Biochemist: How does a nanobody grip a surface made mostly of beta strands, where threonines and glutamates sit among aliphatic side chains? Burying polar groups is costly unless they find partners. The target is 7,8-dihydroneopterin aldolase from Candidatus Peregrinibacteria.

Target sequence: MSDLLTITDLELWTHIGVPKEERETEQRILVTVEMEIDAKAAAKSDDVKKSVNYSDVTNDLKELAKKERKTIERFAEDVAQMILKKYKTTAVTVTVKKFAIPGARHVTLTIIRTK

Starting nanobody: EVQLVESGGGVVQPGGSLRLSCAASGFKSSLSMLYWYRQAAGIERELIASIISVVRINYVDSVKGRFTISRDNSENTMYLQMNSLRAEDTGLYYCARGGANATLLNGKLLGATLYWGQGTLVTVSS

This is the structural model for those sequences.
């Protein structure tokens, strides 16, 4: 059985978009990460080193957002790979919401990656 | 090797219930990208229910409130509980699973390989 740790709709501001002028100013995106973890070990030992420190994940996501990208696919992939490399998680689901489409409330990309 | 095996189909009266099971073997990652499809005679398969992540569950409108998808990871089995069955629910029901990776745009699965079971028949008739 795998437990799930989720950071939901974290607001990030980043330079993103295929057209160059779209990348000139920061855009608001909402990022959700869902991480498969083994929470029993951390709960038994009361030790965050046996689990995932969600504050560190949040800070890493904010650092990742400082880099310019063209596509939300690139952003989501970079998030997934960073989490899988740095944290004790076996699978991650990343959802990015972007608000740049006229006539739509947002575009949503979800990717699932496993170790 | 990777296998999906459906069971639990049968003949049932309108208004009745069935529970379908999908037993999975050969998969290394456990929990996401699970689907139920159904196929009526002469129609292409349609997605009716999915578990996309550990907690993200979706249904098409025609089954919302009547069907419930669930899973038991300790038995590596997915379920579809079907209540208030109607004649138009008659068809061949397949479970499917995505590979190690998936990409969805606005909830629509884009480029993933699906692994399929052989199907189990549900007949709703009086």
């Amino acid at each position: 059985m795998s437990d799930l740790l989720t950071i939901t709709d974290l607001e990030l501001w980043t330079h993103i978009g295929v057209p160059k002028e779209e990348r000139e100013t920061e855009q608001r995106i909402l990022v959700t990460v869902e991480m498969e973890i083994d929470a029993k070990a951390a709960a038994k030992s009361d030790d965050v080193k046996k689990s995932v420190n969600y504050s560190d994940v949040t800070n890493d996501l904010k650092e990742l957002a400082k880099k310019e990208r063209k596509t939300i696919e690139r952003f989501a992939e970079d998030v997934a790979q960073m989490i899988l490399k740095k944290y004790k998680t076996t699978a991650v689901t990343v959802t990015v919401k972007k608000f740049a489409i006229p006539g739509a409330r947002h575009v949503t990309l979800t990717i699932i990656r496993t170790k | 090797e990777v296998q999906l095996v459906e069971s639990g189909g049968g003949v049932v009266q309108p208004g009745g219930s069935l529970r379908l099971s999908c037993a999975a073997s050969g998969f290394k990652s456990s929990l996401s990208m699970l689907y139920w499809y159904r196929q009526a005679a002469g129609i292409e398969r349609e997605l009716i229910a999915s578990i996309i992540s550990v907690v993200r569950i979706n249904y098409v409108d025609s089954v919302k409130g009547r069907f419930t998808i669930s899973r038991d990871n300790s038995e590596n089995t997915m379920y579809l509980q079907m209540n208030s069955l109607r004649a138009e629910d008659t068809g061949l029901y397949y479970c499917a699973r995505g590979g190690a990776n998936a990409t969805l745009l606005n909830g629509k699965l884009l480029g993933a390989t699906l692994y399929w079971g052989q199907g189990t028949l549900v007949t709703v008739s009086s």

Structural biologist: Every structure and outcome here is computed from a model of the interface, not measured. Numbering runs sequentially along each chain rather than by an antibody scheme.

Biochemist: What does the CDR3 mutation A102N do?

Structural biologist: It scores below the start. The binder's Ala102 pairs backbones with target Ile112, rests against it and hydrogen-bonds through its backbone to Arg113. With asparagine the nanobody cannot be placed reliably, so a poor fit for the polar amide is only an inference.

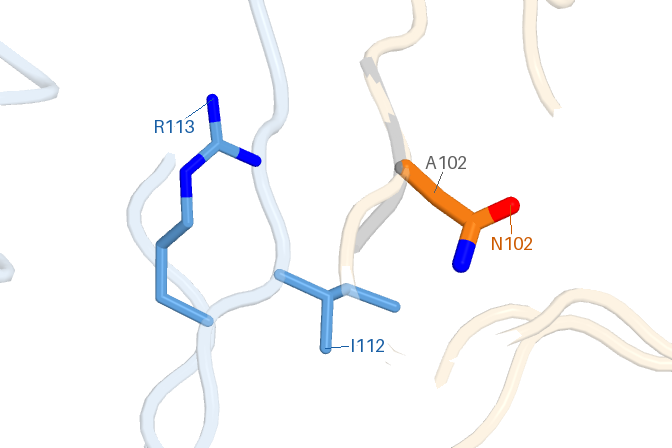
A102N beside target Ile112 and Arg113, with the old side chain gray, the new one orange and target residues blue. The close-ups each come from a single predicted structure, whose polar contacts are dashed; the description keeps to bonds found in a majority of the models.

Biochemist: And S32L, in CDR1?

Structural biologist: The prediction hardly moves. Serine grazes target Ile112, while leucine lies against Leu4 and Glu36. The added contact brings no evident benefit, so serine stays.

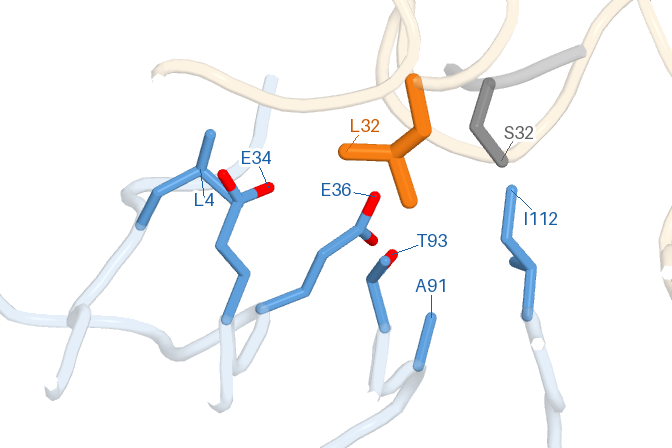
S32L with target Leu4, Glu36 and Ile112.

Biochemist: What about L105I, in CDR3?

Structural biologist: It is predicted to bind worse. Leucine lightly brushes target Val107, Thr108 and Leu109, and the variant yields no trustworthy arrangement. Branching nearer the backbone may be awkward here.

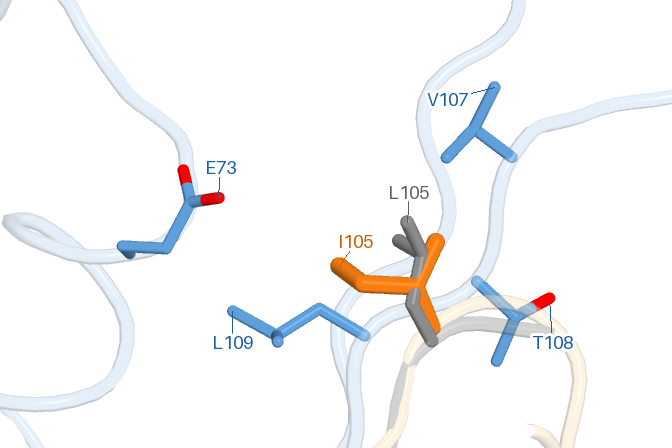
L105I with target Val107, Thr108 and Leu109.

Biochemist: How does S30E fare in CDR1?

Structural biologist: It scores level with the start. Serine only skims target Ser2 and Glu36. Glutamate makes a backbone hydrogen bond to Glu36 but brings two negative charges together, and those effects may cancel.

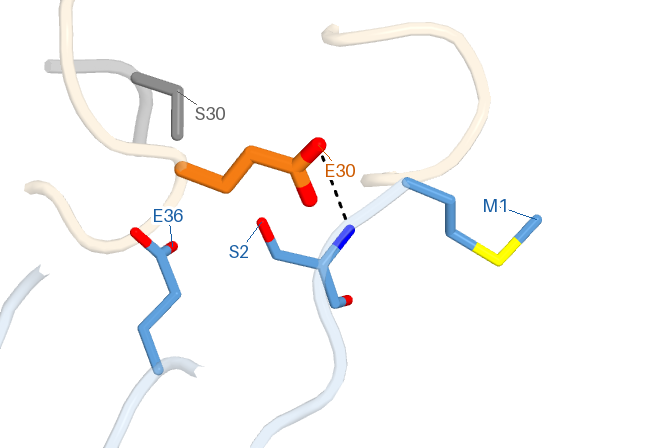
S30E with target Ser2 and Glu36.

Biochemist: And T103V, in CDR3?

Structural biologist: The calculation disfavors it. Threonine sits against target Ile111, and with valine the binding geometry becomes uncertain. Their shapes are similar, so the hydroxyl may matter, though the contacts don't show how.

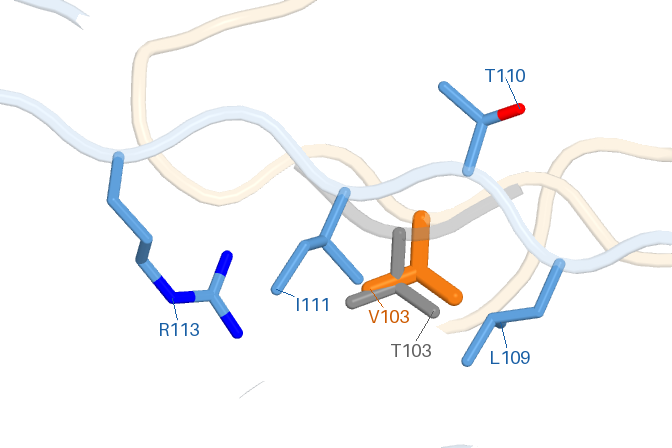
T103V with target Leu109, Thr110, Ile111 and Arg113.

Biochemist: What happens with A102Y?

Structural biologist: It underperforms in silico. Alanine's backbone bonds to target Ile112 and Arg113 give way to a complex too uncertain to interpret. Perhaps the ring is too bulky where the chains run so close.

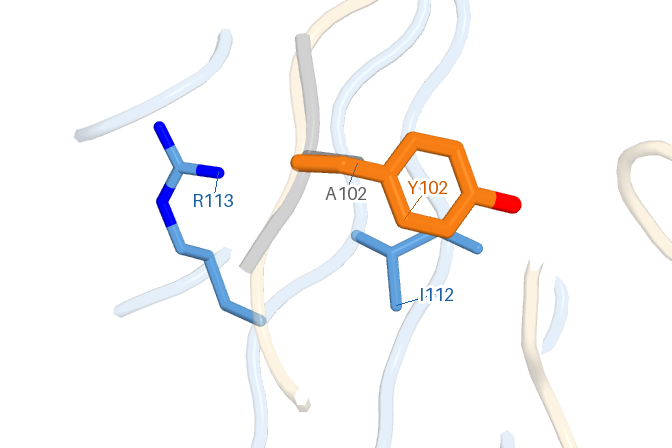
A102Y with target Ile112 and Arg113.

Biochemist: And A102V?

Structural biologist: That scores about the same as the start, which remains the running best. Valine keeps both backbone bonds and the contact with target Ile112. Taken with asparagine and tyrosine, this suggests the position suits small, nonpolar side chains.

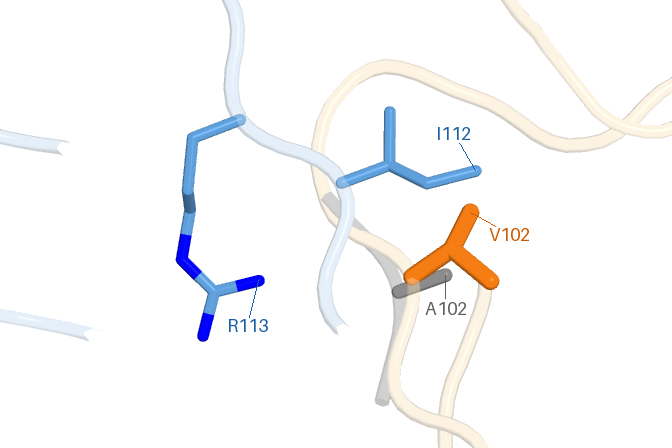
A102V with target Ile112 and Arg113.

Biochemist: What does L104A do in the same loop?

Structural biologist: It is predicted to bind far better and becomes the running best. Alanine gives up leucine's packing against target Thr110 but keeps the backbone pairing. The binder's Met33 and Ile52 now meet Thr110, and its Ser53 switches hydrogen-bond partner from target Glu34 to Thr95, although Ala102 loses its packing with target Ile112. Leucine may have been a wedge holding the other loops away.

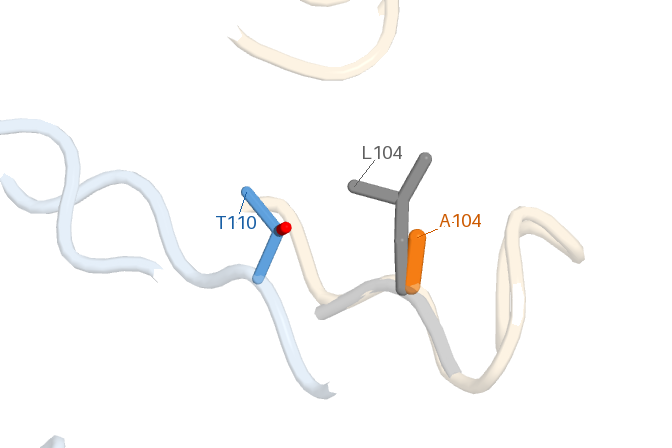
L104A with target Thr110.

Biochemist: On that background, what about S30H?

Structural biologist: The calculation is indifferent, so serine stays. In the running best, Ser30 bonds to target Glu36 through both backbone and side chain. Histidine keeps only the backbone bond, suggesting that the hydroxyl is dispensable.

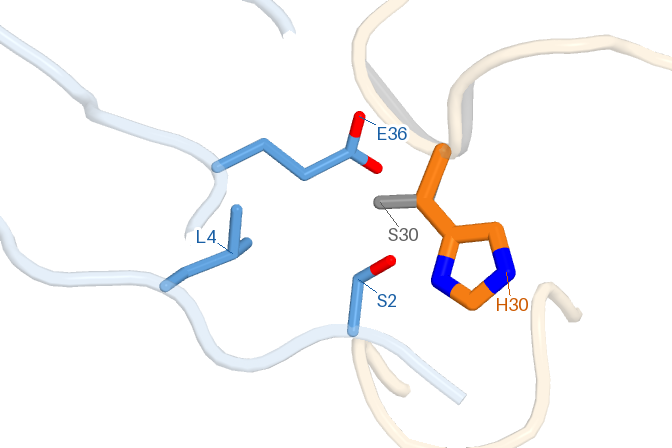
S30H with target Ser2, Leu4 and Glu36.

Biochemist: And R56P, in CDR2?

Structural biologist: It is predicted to destabilize the complex. Arginine leans on target Thr108, whereas proline finds no lasting partner. Its neighbors suffer too: Ser53 and Val54 lose their hydrogen bonds to target Thr95 and Glu34, respectively, and Val55 leaves target Thr32. Proline's constrained backbone may distort the loop.

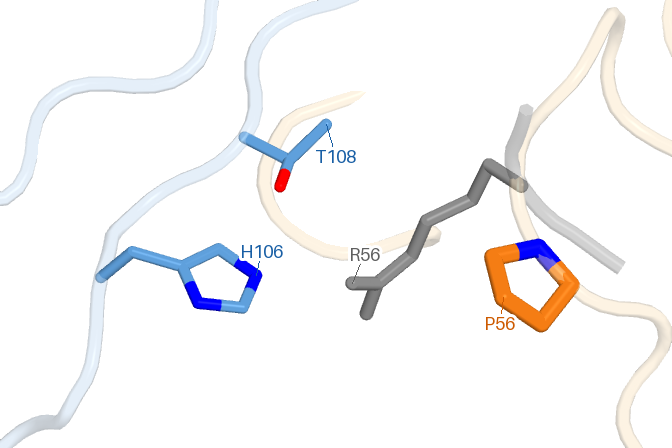
R56P with target His106 and Thr108.

Biochemist: How about I52P?

Structural biologist: This variant scores below the running best. Isoleucine presses against target Thr110, while proline only brushes it and Thr93. The binder's Met33 gains contact with target Ile111, but its framework Arg71 loses a salt bridge to target Glu34. Both lost packing and a shifted CDR2 could contribute.

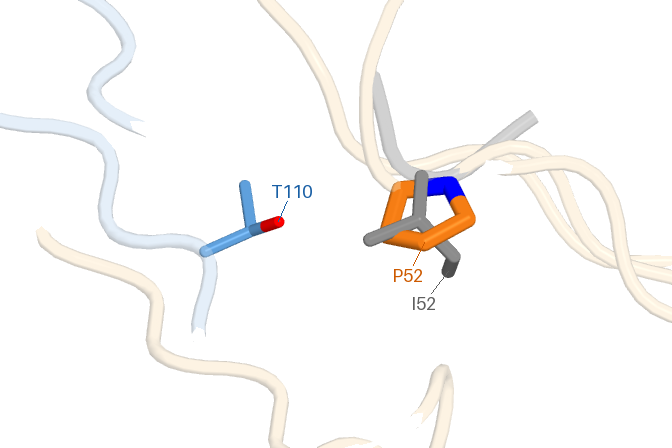
I52P with target Thr110.

Biochemist: What does S29Y do in CDR1?

Structural biologist: Predicted binding is essentially unchanged, and the mutation is not kept. Serine's hydrogen bond to target Glu36 is exchanged for tyrosine's contacts with Thr90, Ala91 and Thr114 and a bond to the Lys115 backbone. The binder's Leu31 also gains a backbone bond to Glu36. It looks like an even trade.

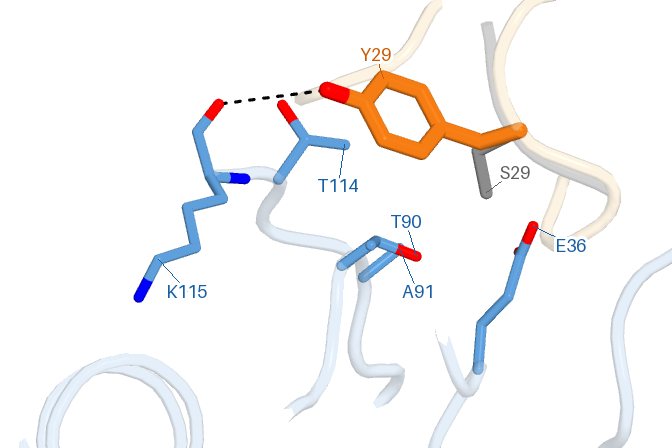
S29Y with target Glu36, Thr90, Ala91, Thr114 and Lys115.

Biochemist: And S53I, in CDR2?

Structural biologist: It scores far below the running best. Isoleucine lies against target Glu34 and Thr93 but cannot replace serine's hydrogen bond to Thr95. The binder's Val54 loses both its backbone bond and its packing with Glu34, and Val55 loses contact with Thr95. A larger, greasy group probably disrupts this polar patch.

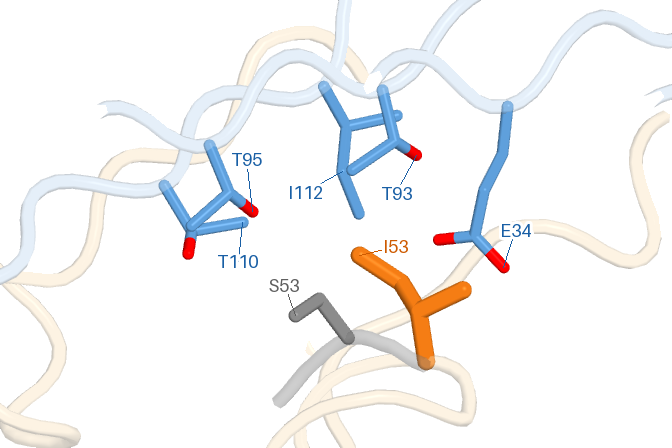
S53I with target Glu34, Thr93 and Thr95.

Biochemist: Next door, what about V54R?

Structural biologist: It is strongly disfavored by the calculation. Valine nestles against target Glu34 and bonds to it through the backbone. Arginine settles on target Leu4 instead, with no salt bridge to Glu34. The binder's Ser53 switches from Thr95 to Glu34, and Val55 loses target Thr32 and Thr95, so the loop appears to slip.

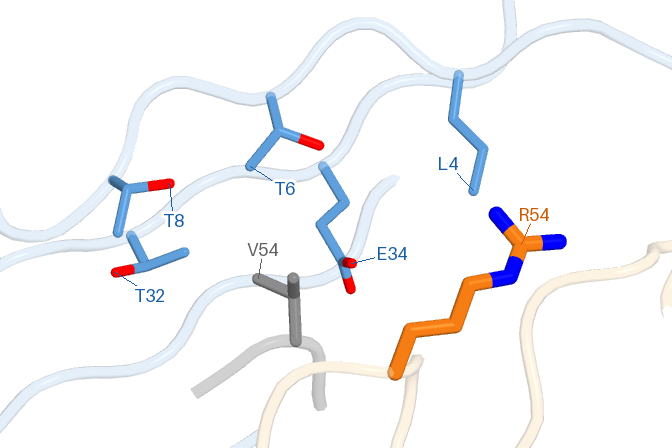
V54R with target Leu4, Thr32 and Glu34.

Biochemist: How does R56V fare?

Structural biologist: It outperforms the running best in silico and is carried forward. Arginine's contact with target Thr108 gives way to faint touches on Thr95, Thr108 and Thr110, which don't explain the gain. Valine may support an extended backbone with less disorder than arginine and without proline's distortion.

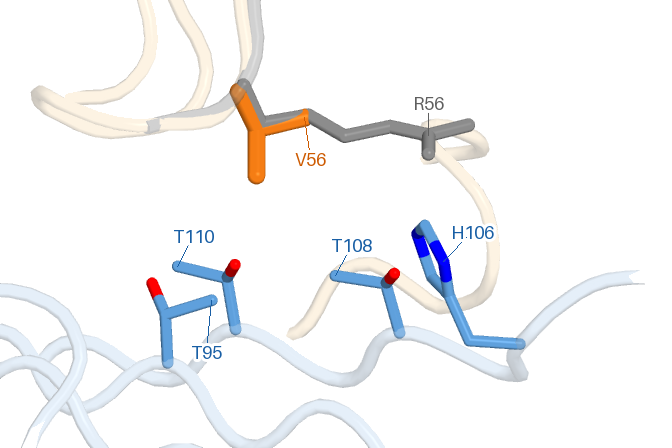
R56V with target Thr95, Thr108 and Thr110.

Biochemist: And G98T, in CDR3?

Structural biologist: It is predicted to stabilize the complex and joins the running best. Glycine has no persistent target contact, while threonine just reaches target Ile112. The binder's Ala102 regains its packing there, though Asn101 loses a backbone bond to target Arg113. Replacing glycine may steady the loop.

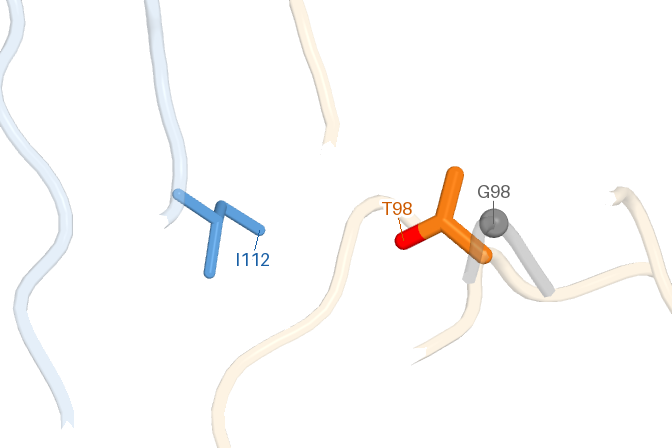
G98T with target Ile112.

Biochemist: Which variant ranks highest overall?

Structural biologist: The one combining L104A, R56V and G98T. It is predicted to bind far better than the start, and its interface is modelled with confidence.

Its sequence: EVQLVESGGGVVQPGGSLRLSCAASGFKSSLSMLYWYRQAAGIERELIASIISVVVINYVDSVKGRFTISRDNSENTMYLQMNSLRAEDTGLYYCARTGANATALNGKLLGATLYWGQGTLVTVSS

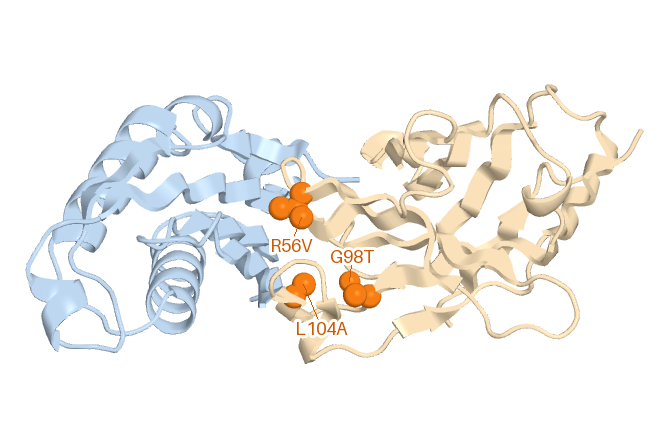
The whole final complex, with the target pale blue, the binder pale orange and the side chains changed by L104A, R56V and G98T as orange spheres.

Biochemist: So what does this target want from a binder?

Structural biologist: The predictions favor a CDR3 that runs alongside the target's strand, with binder positions 102, 104 and 106 pairing backbones with target Ile112, Thr110 and Thr108. They prefer a small nonpolar residue at 102, alanine over leucine at 104, threonine at 98 and 103, and leucine at 105. Even conservative swaps at 103 and 105 are disfavored.

In CDR2, they favor Ile52 against target Thr110, a small hydrogen-bonding Ser53 at Thr95, Val54 at Glu34, and valine at 56. The binder's Val55, Leu31 and Met33 add nonpolar contact, though no variant tests them. CDR1 positions 29 and 30 bond to target Glu36 but, like 32, accept the substitutions tried without gain.

The calculations argue against proline at 52 or 56, greasy bulk at 53, arginine at 54, and asparagine or tyrosine at 102. Overall, they favor compact side chains that let the loops lie close to the strands and keep their hydrogen bonds.